# An antibody Fv against a DUF3173 family protein

The starting design was an antibody Fv that sat across helices and adjoining loops of a DUF3173 family protein from Gemella.

Target sequence: MITITYKDVMHLGFPKHTARSVIKQAKVQLVNRGYTIYENNRIGTVPKEIVEEILGLKFPIQEDIA

Starting design: VH: QVQLVQSGAEVKKPGASVKVSCKASGYTFTNHQIHWVRQAPGQGLEWVGWIHPFFGIDFYAQKFRGRVTMTRDTSISTAYMELSRLRSDDTAVYYCARMLPSTTKYYGGFDPWGRGTLVTVSS VL: QAVLTQPPSVSGAPGQRVTISCTGSSSFIGGEYSVHWYQQLPGTAPKLLIYENNKRPSGVPDRFSGSKSGTSASLAITGLQAEDEADYYCQSFDSSTGSIVFGGGTQLTVL

Predicted structure:
């Protein structure tokens, strides 16, 4: 599973405040699903799949194809 | 039976604001982004922005930032687009559309579309 | 300011084949992002015609097909019929701005 930060969201052209909001909401959803490690404010990475759900797109595959 | 029902036509003066509604039925409203796309008379489609109803996250085309606000009320499965400081060149049909999840590539298509809401801005 | 370029108009006689091109930079069509196509009949909302480059939604006849190669995508219509007279739009994603972009549209006339 590949994880991403707000900087990866910004790389798709989104402004910083949008990118940070996306990561925050991803963490909220993961906590609601029982992954309580995401209550930690210092964790800035989330699985890409939940971010893809929020944004309605998939991150480019080329750097993650192995 | 998936449908998006939009509010009726509006006539506005320059400088006013308009708020268009888009009521969803036949699917889980909170699972999909709602996009807004406009079409001026005789012109092509122009993307305005989207809102994700579950997360409340919105994003707008640069042209509309500072003038457009997209909101939703999940209790009545309704999305809204408000455009302020209207100008005559904001005259257009405003469509809402549901984004489908992508199955193989990035971004899904838009299905269905609402019938559109004509907003006329004239002095 | 990203642009997907379509011819403004195309025409064909009943039964013929027509194609509509959609050309953009590598940040659009040449990249990894899908192209979708919409049909807009006069006075109606757009309708999804082709999604994810080459897939047809249920109810769209197989005489409509899509393809993507390099920096160009194409919509092909075979067995042209009078009811195909409409405007056609391509659409993709611009990763430099995070934005959805539509082509300028193509008016198809059936002769």
């Amino acid at each position: 599973m590949i994880t991403i930060t707000y900087k990866d969201v910004m790389h798709l052209g989104f402004p910083k405040h949008t990118a940070r909001s996306v990561i925050k909401q991803a963490k909220v959803q993961l906590v609601n699903r029982g992954y309580t490690i995401y209550e930690n404010n210092r964790i800035g990475t989330v699985p890409k799949e939940i971010v893809e759900e929020i944004l309605g797109l998939k991150f480019p595959i080329q750097e993650d194809i192995a | 039976q998936v449908q998006l029902v939009q509010s009726g036509a509006e006539v506005k003066k320059p400088g006013a604001s308009v708020k268009v509604s888009c009521k969803a039925s036949g699917y889980t409203f909170t699972n999909h982004q709602i996009h807004w796309v406009r079409q001026a008379p005789g012109q092509g489609l122009e993307w305005v922005g989207w809102i994700h109803p579950f997360f409340g996250i919105d994003f707008y085309a640069q042209k509309f930032r500072g003038r457009v606000t997209m909101t939703r009320d999940t209790s009545i499965s309704t999305a809204y687009m408000e455009l302020s400081r209207l100008r005559s060149d904001d005259t257009a049909v405003y469509y809402c559309a549901r984004m489908l999840p992508s199955t193989t590539k990035y971004y899904g298509g838009f299905d269905p579309w609402g019938r559109g809401t004509l907003v006329t801005v004239s002095s | 300011q990203a642009v997907l370029t379509q011819p403004p108009s195309v025409s064909g006689a009943p039964g013929q084949r027509v194609t509509i091109s959609c050309t953009g930079s590598s940040s659009f069509i040449g990249g990894e992002y899908s192209v979708h196509w919409y049909q807009q009949l006069p006075g109606t909302a757009p309708k999804l015609l082709i999604y994810e480059n080459n897939k047809r939604p249920s109810g769209v006849p197989d005489r409509f097909s899509g393809s993507k190669s390099g920096t160009s995508a194409s919509l092909a219509i075979t067995g042209l019929q009078a009811e195909d007279e409409a405007d056609y739009y391509c659409q993709s994603f611009d990763s430099s701005t995070g934005s959805i972009v539509f082509g300028g549209g193509t008016q198809l006339t059936v002769l």

All structures and binding effects described here were model predictions, and experiments might show otherwise. Binder residues carry the prefix H: (heavy chain) or L: (light chain), target residues carry none, and numbering is sequential along each chain.

At the centre, H:His52 and H:Trp50 lay against Ile54 and Leu55, whose backbone hydrogen-bonded with H:Gln33. CDR-H3 and L:Phe93 covered Gly56 and Leu57, while L:Gly98 and L:Ser95 paired main chain to main chain with Leu12 and Gly13.

## The loop from Gly56 onward and its surroundings

The first variant had proline in place of H:Ser102, which had grazed Lys58, and tyrosine in place of L:Glu32, which had rested on Pro60. It ranked far better than the start and became the parent. The proline lay along Gly56, Leu57 and Lys58, the tyrosine met Pro60, and H:Ile57 reached Ile54, although H:Tyr107 lost its hydrogen bond to Leu55. A stiffer CDR-H3 and an aromatic face against Pro60 may both have helped.

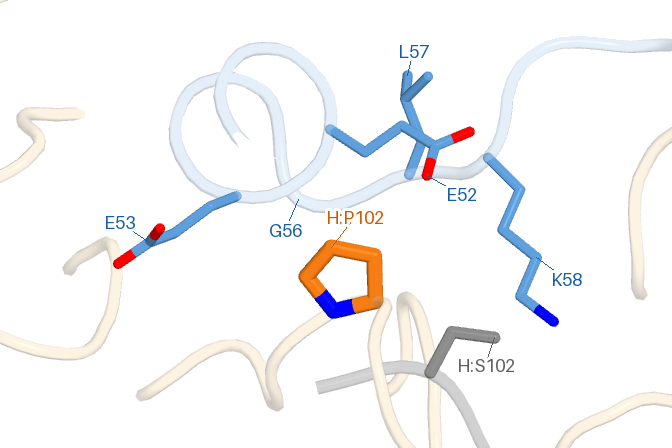
Proline (orange) in place of H:Ser102 (gray), with target Gly56, Leu57 and Lys58 (blue). Only one of the repeated predictions is pictured each time, with dashes for its possible hydrogen bonds; the text goes by what most predictions agree on, which may be fewer bonds.

Leucine was next placed at both H:Phe54, which had contacted Gln29, and H:Met99, which had covered Gly56. The predicted effect was positive, and both mutations were carried forward. H:Leu54 only brushed Gln29 and H:Leu99 stayed on Gly56, while L:Tyr32 reached Asp64 and L:Tyr33 left Pro60. These shifts did not clearly explain the gain.

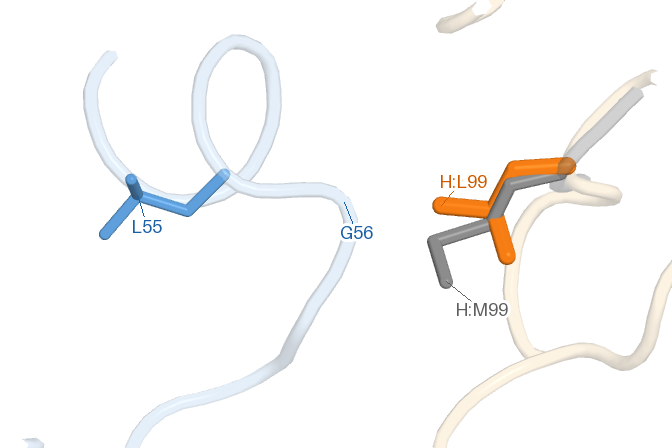
Leucine in place of H:Met99, beside Leu55 and Gly56.

Asparagine in place of L:Ser96 altered a residue that skimmed Leu12 and Gly13. The mutation was predicted to be neutral and was not kept. Asparagine made the same glancing contacts, suggesting that this side chain contributed little.

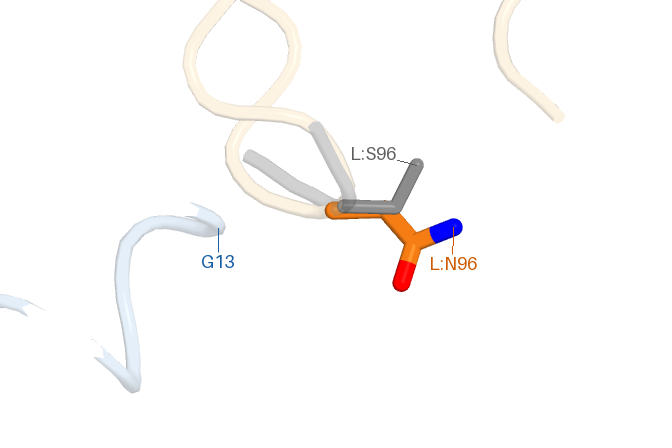
Asparagine in place of L:Ser96, near Gly13.

Another variant combined tryptophan in place of H:Lys105, a salt-bridge partner of Asp64, with tyrosine in place of L:Ile29, which had no persistent target contact. It underperformed the parent in silico. Tryptophan reached Pro60 and Ile61, and H:Tyr106 gained a main-chain hydrogen bond with Lys58, but Asp64 lost both the salt bridge and L:Tyr32. The cost could have come from the bulky indole or from L:Tyr29, still off the target, disturbing CDR-L1.

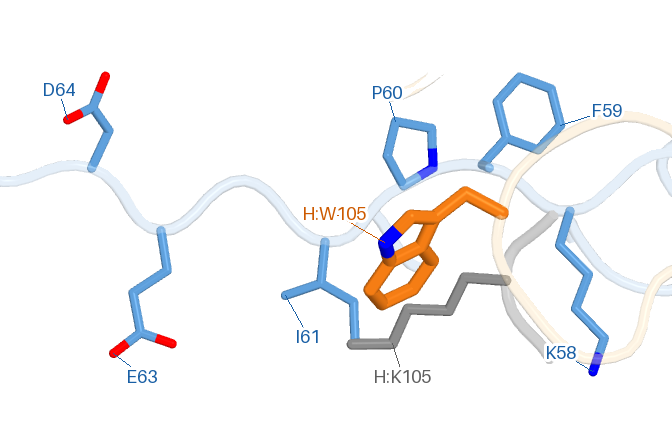
Tryptophan in place of H:Lys105, with Lys58, Pro60, Ile61 and Asp64.

Glycine in place of H:Pro102, then resting on Lys58, was paired with arginine in place of L:Tyr32, which touched Pro60 and Asp64 and hydrogen-bonded to the Lys58 backbone. This variant ranked worse. Glycine scarcely reached Lys58 and arginine retained only Pro60, so lost packing and a looser CDR-H3 were plausible causes.

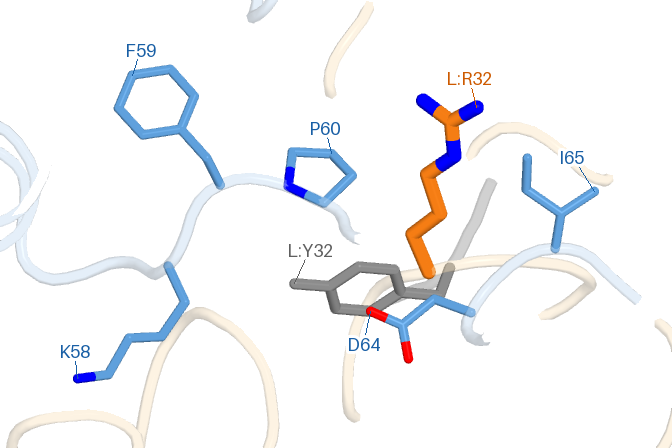
Arginine in place of L:Tyr32, with Lys58, Pro60 and Asp64.

## The stretch from Ile54 to Lys58

Glutamate in place of H:Trp50 and asparagine in place of H:Tyr107 changed the rings that lay on Leu55 and Leu57, respectively. The predicted effect was strongly negative. The Fv could no longer be placed reliably on the target. Exchanging an indole for a charge beside nonpolar Leu55 was a likely cause, though neither mutation was tried alone.

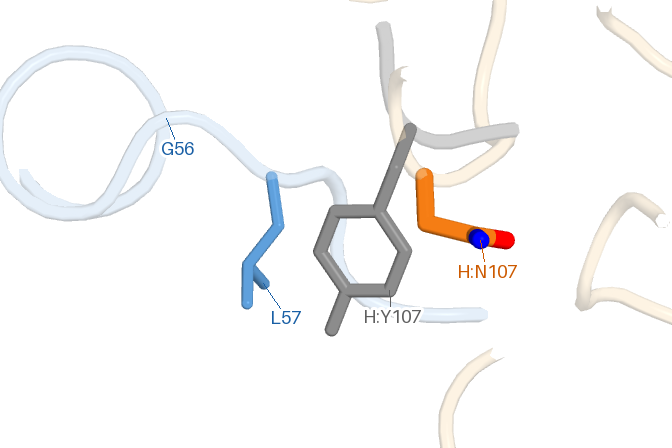
Asparagine in place of H:Tyr107, beside Gly56 and Leu57.

Glutamate in place of the same H:Tyr107, on Leu57, came with tyrosine in place of L:Ser96, at the fringe of Leu12 and Gly13. The variant ranked about level with the parent, which was retained. Glutamate still contacted Leu57, and the new tyrosine grazed Gly13. H:Tyr106 and L:Tyr33 gained hydrogen bonds to the Lys58 backbone, and L:Tyr33 returned to Pro60. The H:Tyr107 ring thus seemed dispensable here.

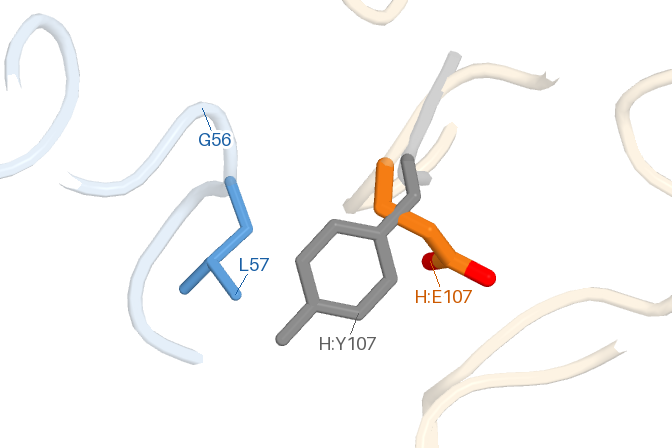
Glutamate in place of H:Tyr107, beside Gly56 and Leu57.

The next variant carried lysine in place of H:His52, which lay against Ile54, and aspartate in place of L:Tyr32, the partner of Lys58, Pro60 and Asp64. It ranked far worse and yielded no dependable model of the complex. Burying lysine against Ile54 may have been costly, and aspartate may have been repelled by Asp64.

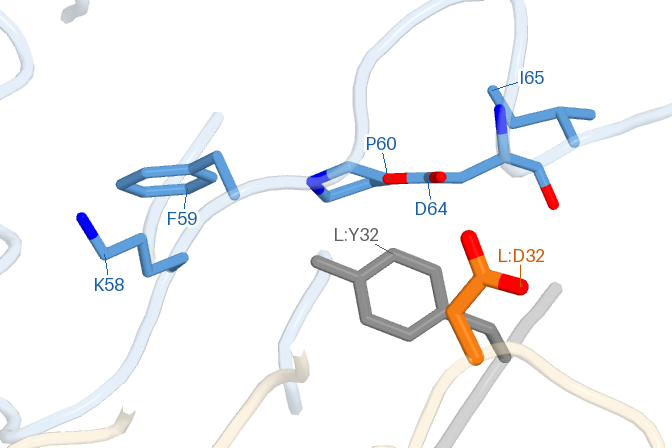
Aspartate in place of L:Tyr32, laid onto the parent's pose near Lys58, Pro60 and Asp64.

Glycine in place of H:Lys105, the residue paired with Asp64, was tried alone. It was predicted to be beneficial, and the variant became the parent. The salt bridge was gone and glycine only brushed Lys58, but Lys58 now formed hydrogen bonds with the main chains of H:Thr103 and H:Tyr106 and with L:Tyr33. Lacking the bulk of lysine or tryptophan, glycine perhaps let CDR-H3 settle closer. An exposed salt bridge often contributes little, because water competes for both charges.

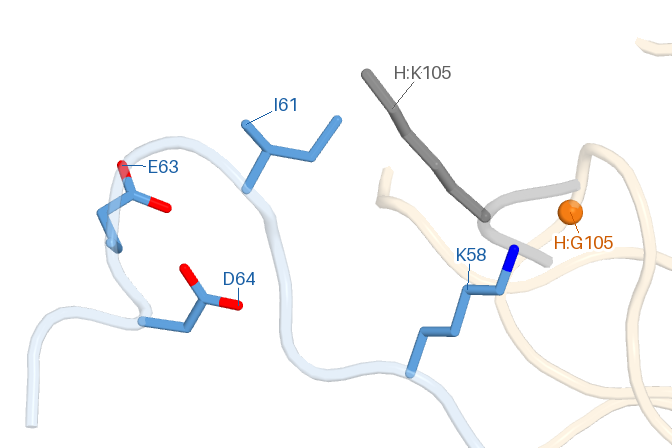
Glycine in place of H:Lys105, with Lys58, Ile61 and Asp64.

## Phe14, Pro15 and the adjoining helix

Phenylalanine in place of H:Ile57 was combined with tryptophan in place of H:Phe59. The isoleucine had nestled among Ser21, Val22, Gln25 and Ile54, and H:Phe59 had covered Phe14 and Pro15. The pair was predicted to be strongly deleterious. With no trustworthy pose to inspect, crowding by the larger side chains could only be inferred.

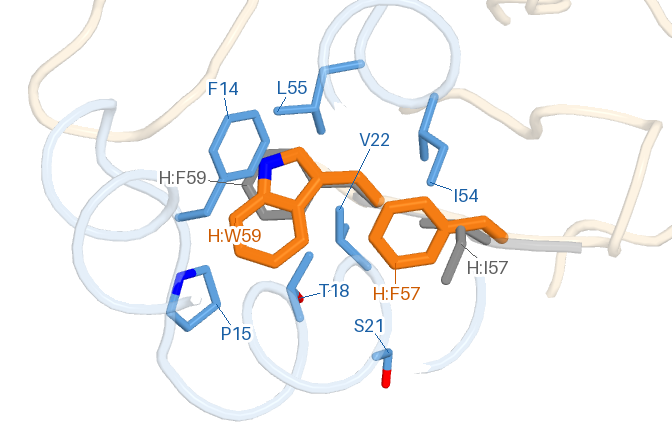
Phenylalanine in place of H:Ile57 and tryptophan in place of H:Phe59, laid onto the parent's pose near Phe14, Pro15, Val22 and Ile54.

Proline in place of H:Phe59 changed only the residue over Phe14 and Pro15. It ranked worse than the parent. Proline kept Phe14 but missed Pro15, and H:Pro102 slipped off Leu57. The smaller ring probably covered this nonpolar patch less well and may have strained the backbone.

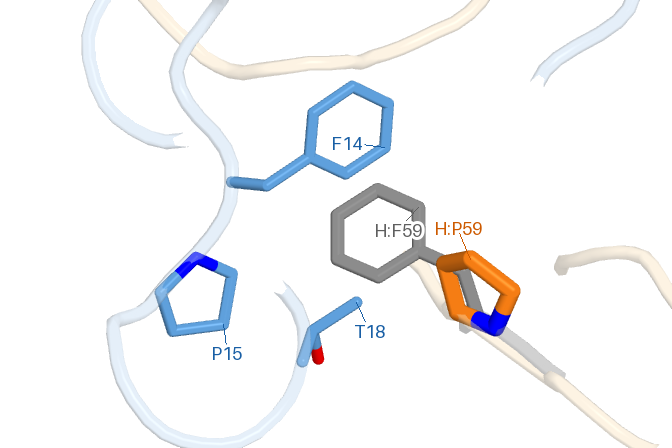
Proline in place of H:Phe59, with Phe14, Pro15 and Thr18.

## Around Gly56, Leu57 and Pro60

Methionine in place of H:Leu99, on Gly56, accompanied arginine in place of L:Tyr32, on Pro60. In silico, the variant underperformed by a wide margin, and its placement on the target was uncertain. Methionine had been accommodated in the starting design, which pointed to the arginine or to the combination.

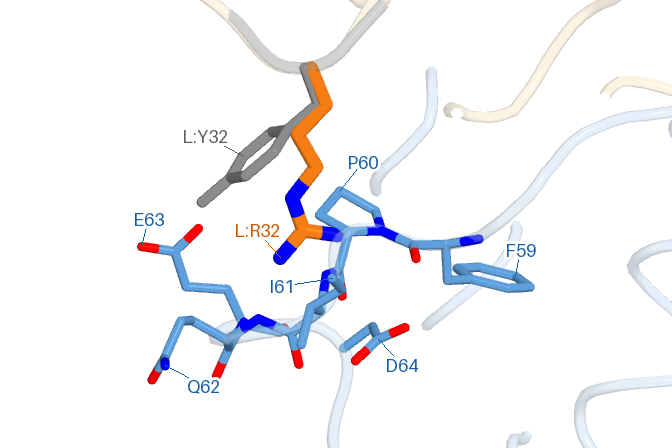
Arginine in place of L:Tyr32, laid onto the parent's pose near Pro60 and Asp64.

Tyrosine in place of H:Thr103, whose backbone bonded to Lys58, was joined by valine in place of L:Phe93, which bridged Phe14 and Leu57. This variant ranked far worse. Neither new residue held a lasting target contact, H:Pro102 left Leu57, and the hydrogen bonds from L:Tyr33 to Lys58 and L:Ser95 to Gly13 disappeared. Valine may have left a cavity, while tyrosine may have displaced CDR-H3.

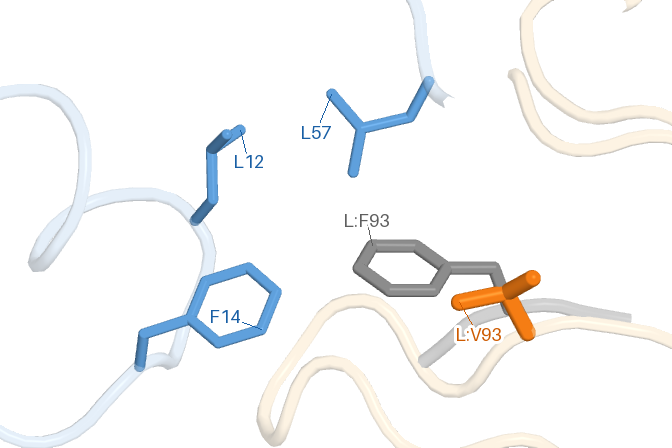
Valine in place of L:Phe93, with Leu12, Phe14 and Leu57.

A further variant had methionine in place of H:Gln33, which hydrogen-bonded to the Ile54 and Leu55 backbone, and proline in place of H:Gly108, which skimmed Gly56. Its predicted effect was large and negative. Methionine touched Leu55 without those bonds, and proline stayed marginal to Gly56. H:Phe55 lost Ile50, and H:Ile57 lost Ser21 and Ile54. Unsatisfied backbone groups at the helix end, a distorted CDR-H3, or both could have been responsible.

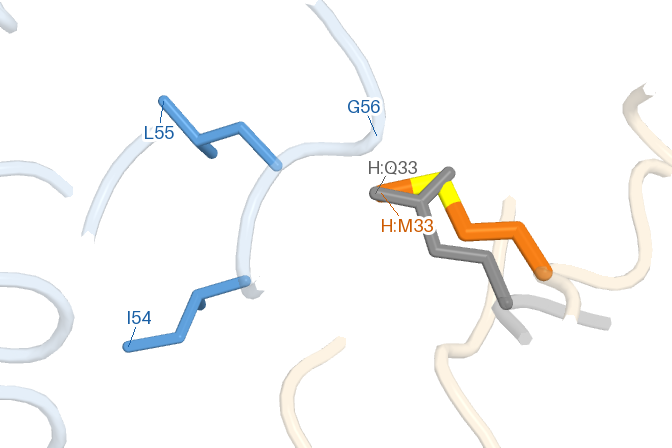
Methionine in place of H:Gln33, with Ile54, Leu55 and Gly56.

Lysine in place of H:Tyr107, then covering Gly56 and Leu57, was tried with arginine in place of L:Tyr32, on Pro60. Together they were predicted to be neutral, and the parent stood. Lysine lay along Leu57 and hydrogen-bonded to the backbone of Leu55 and Gly56, arginine kept Pro60, and H:Pro102 lost Leu57. The new bonds may have offset a cost of arginine, or that cost may have been small.

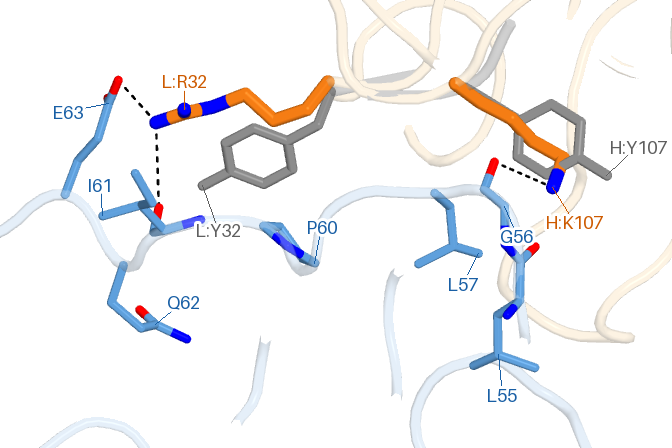
Arginine in place of L:Tyr32 and lysine in place of H:Tyr107, with Leu55, Gly56, Leu57 and Pro60.

Glycine in place of H:Pro102, which rested on Leu57 and Lys58, was also examined by itself. The mutation was predicted to be deleterious. Glycine made no sustained target contact, and H:Thr103 lost its bond to Lys58, suggesting that proline both supplied packing and held its neighbour in position.

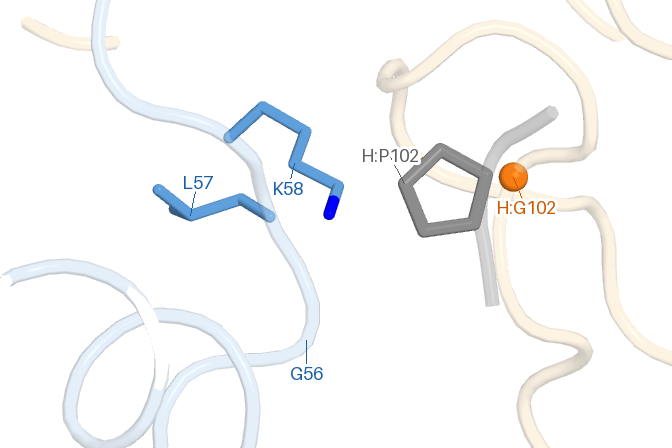
Glycine in place of H:Pro102, with Gly56, Leu57 and Lys58.

## The interface as a whole

The best design was the variant that introduced H:Gly105, and it also carried H:Leu54, H:Leu99, H:Pro102 and L:Tyr32. It ranked far better than the start, and its interface was predicted with confidence.

Final design: VH: QVQLVQSGAEVKKPGASVKVSCKASGYTFTNHQIHWVRQAPGQGLEWVGWIHPLFGIDFYAQKFRGRVTMTRDTSISTAYMELSRLRSDDTAVYYCARLLPPTTGYYGGFDPWGRGTLVTVSS VL: QAVLTQPPSVSGAPGQRVTISCTGSSSFIGGYYSVHWYQQLPGTAPKLLIYENNKRPSGVPDRFSGSKSGTSASLAITGLQAEDEADYYCQSFDSSTGSIVFGGGTQLTVL

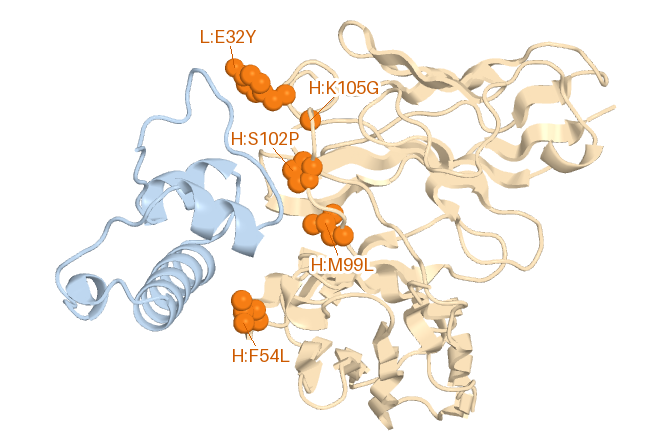
The final complex, with the target pale blue, the binder pale orange and side chains that differ from the start as orange spheres.

The predictions favored a binder that followed the target loop closely and hydrogen-bonded to the Lys58 backbone. Single mutations gave the clearest evidence, supporting rigid H:Pro102 against Leu57 and Lys58, minimal H:Gly105 nearby, and aromatic H:Phe59 over Phe14 and Pro15.

Paired mutations suggested, less directly, a preference for the amide of H:Gln33 at the helix end, aliphatic H:Ile57 and H:Leu99, and the rings of H:Trp50, H:His52, L:Phe93 and L:Tyr32 on Leu55, Ile54, Leu57 and Pro60, respectively. L:Ser96 tolerated replacement, as did H:Tyr107 where the new side chain still reached Leu57. On the same paired evidence, the predictions disfavored charges in place of the rings on Ile54 and Leu55, extra bulk against the helix bearing Val22, and a small side chain between Phe14 and Leu57.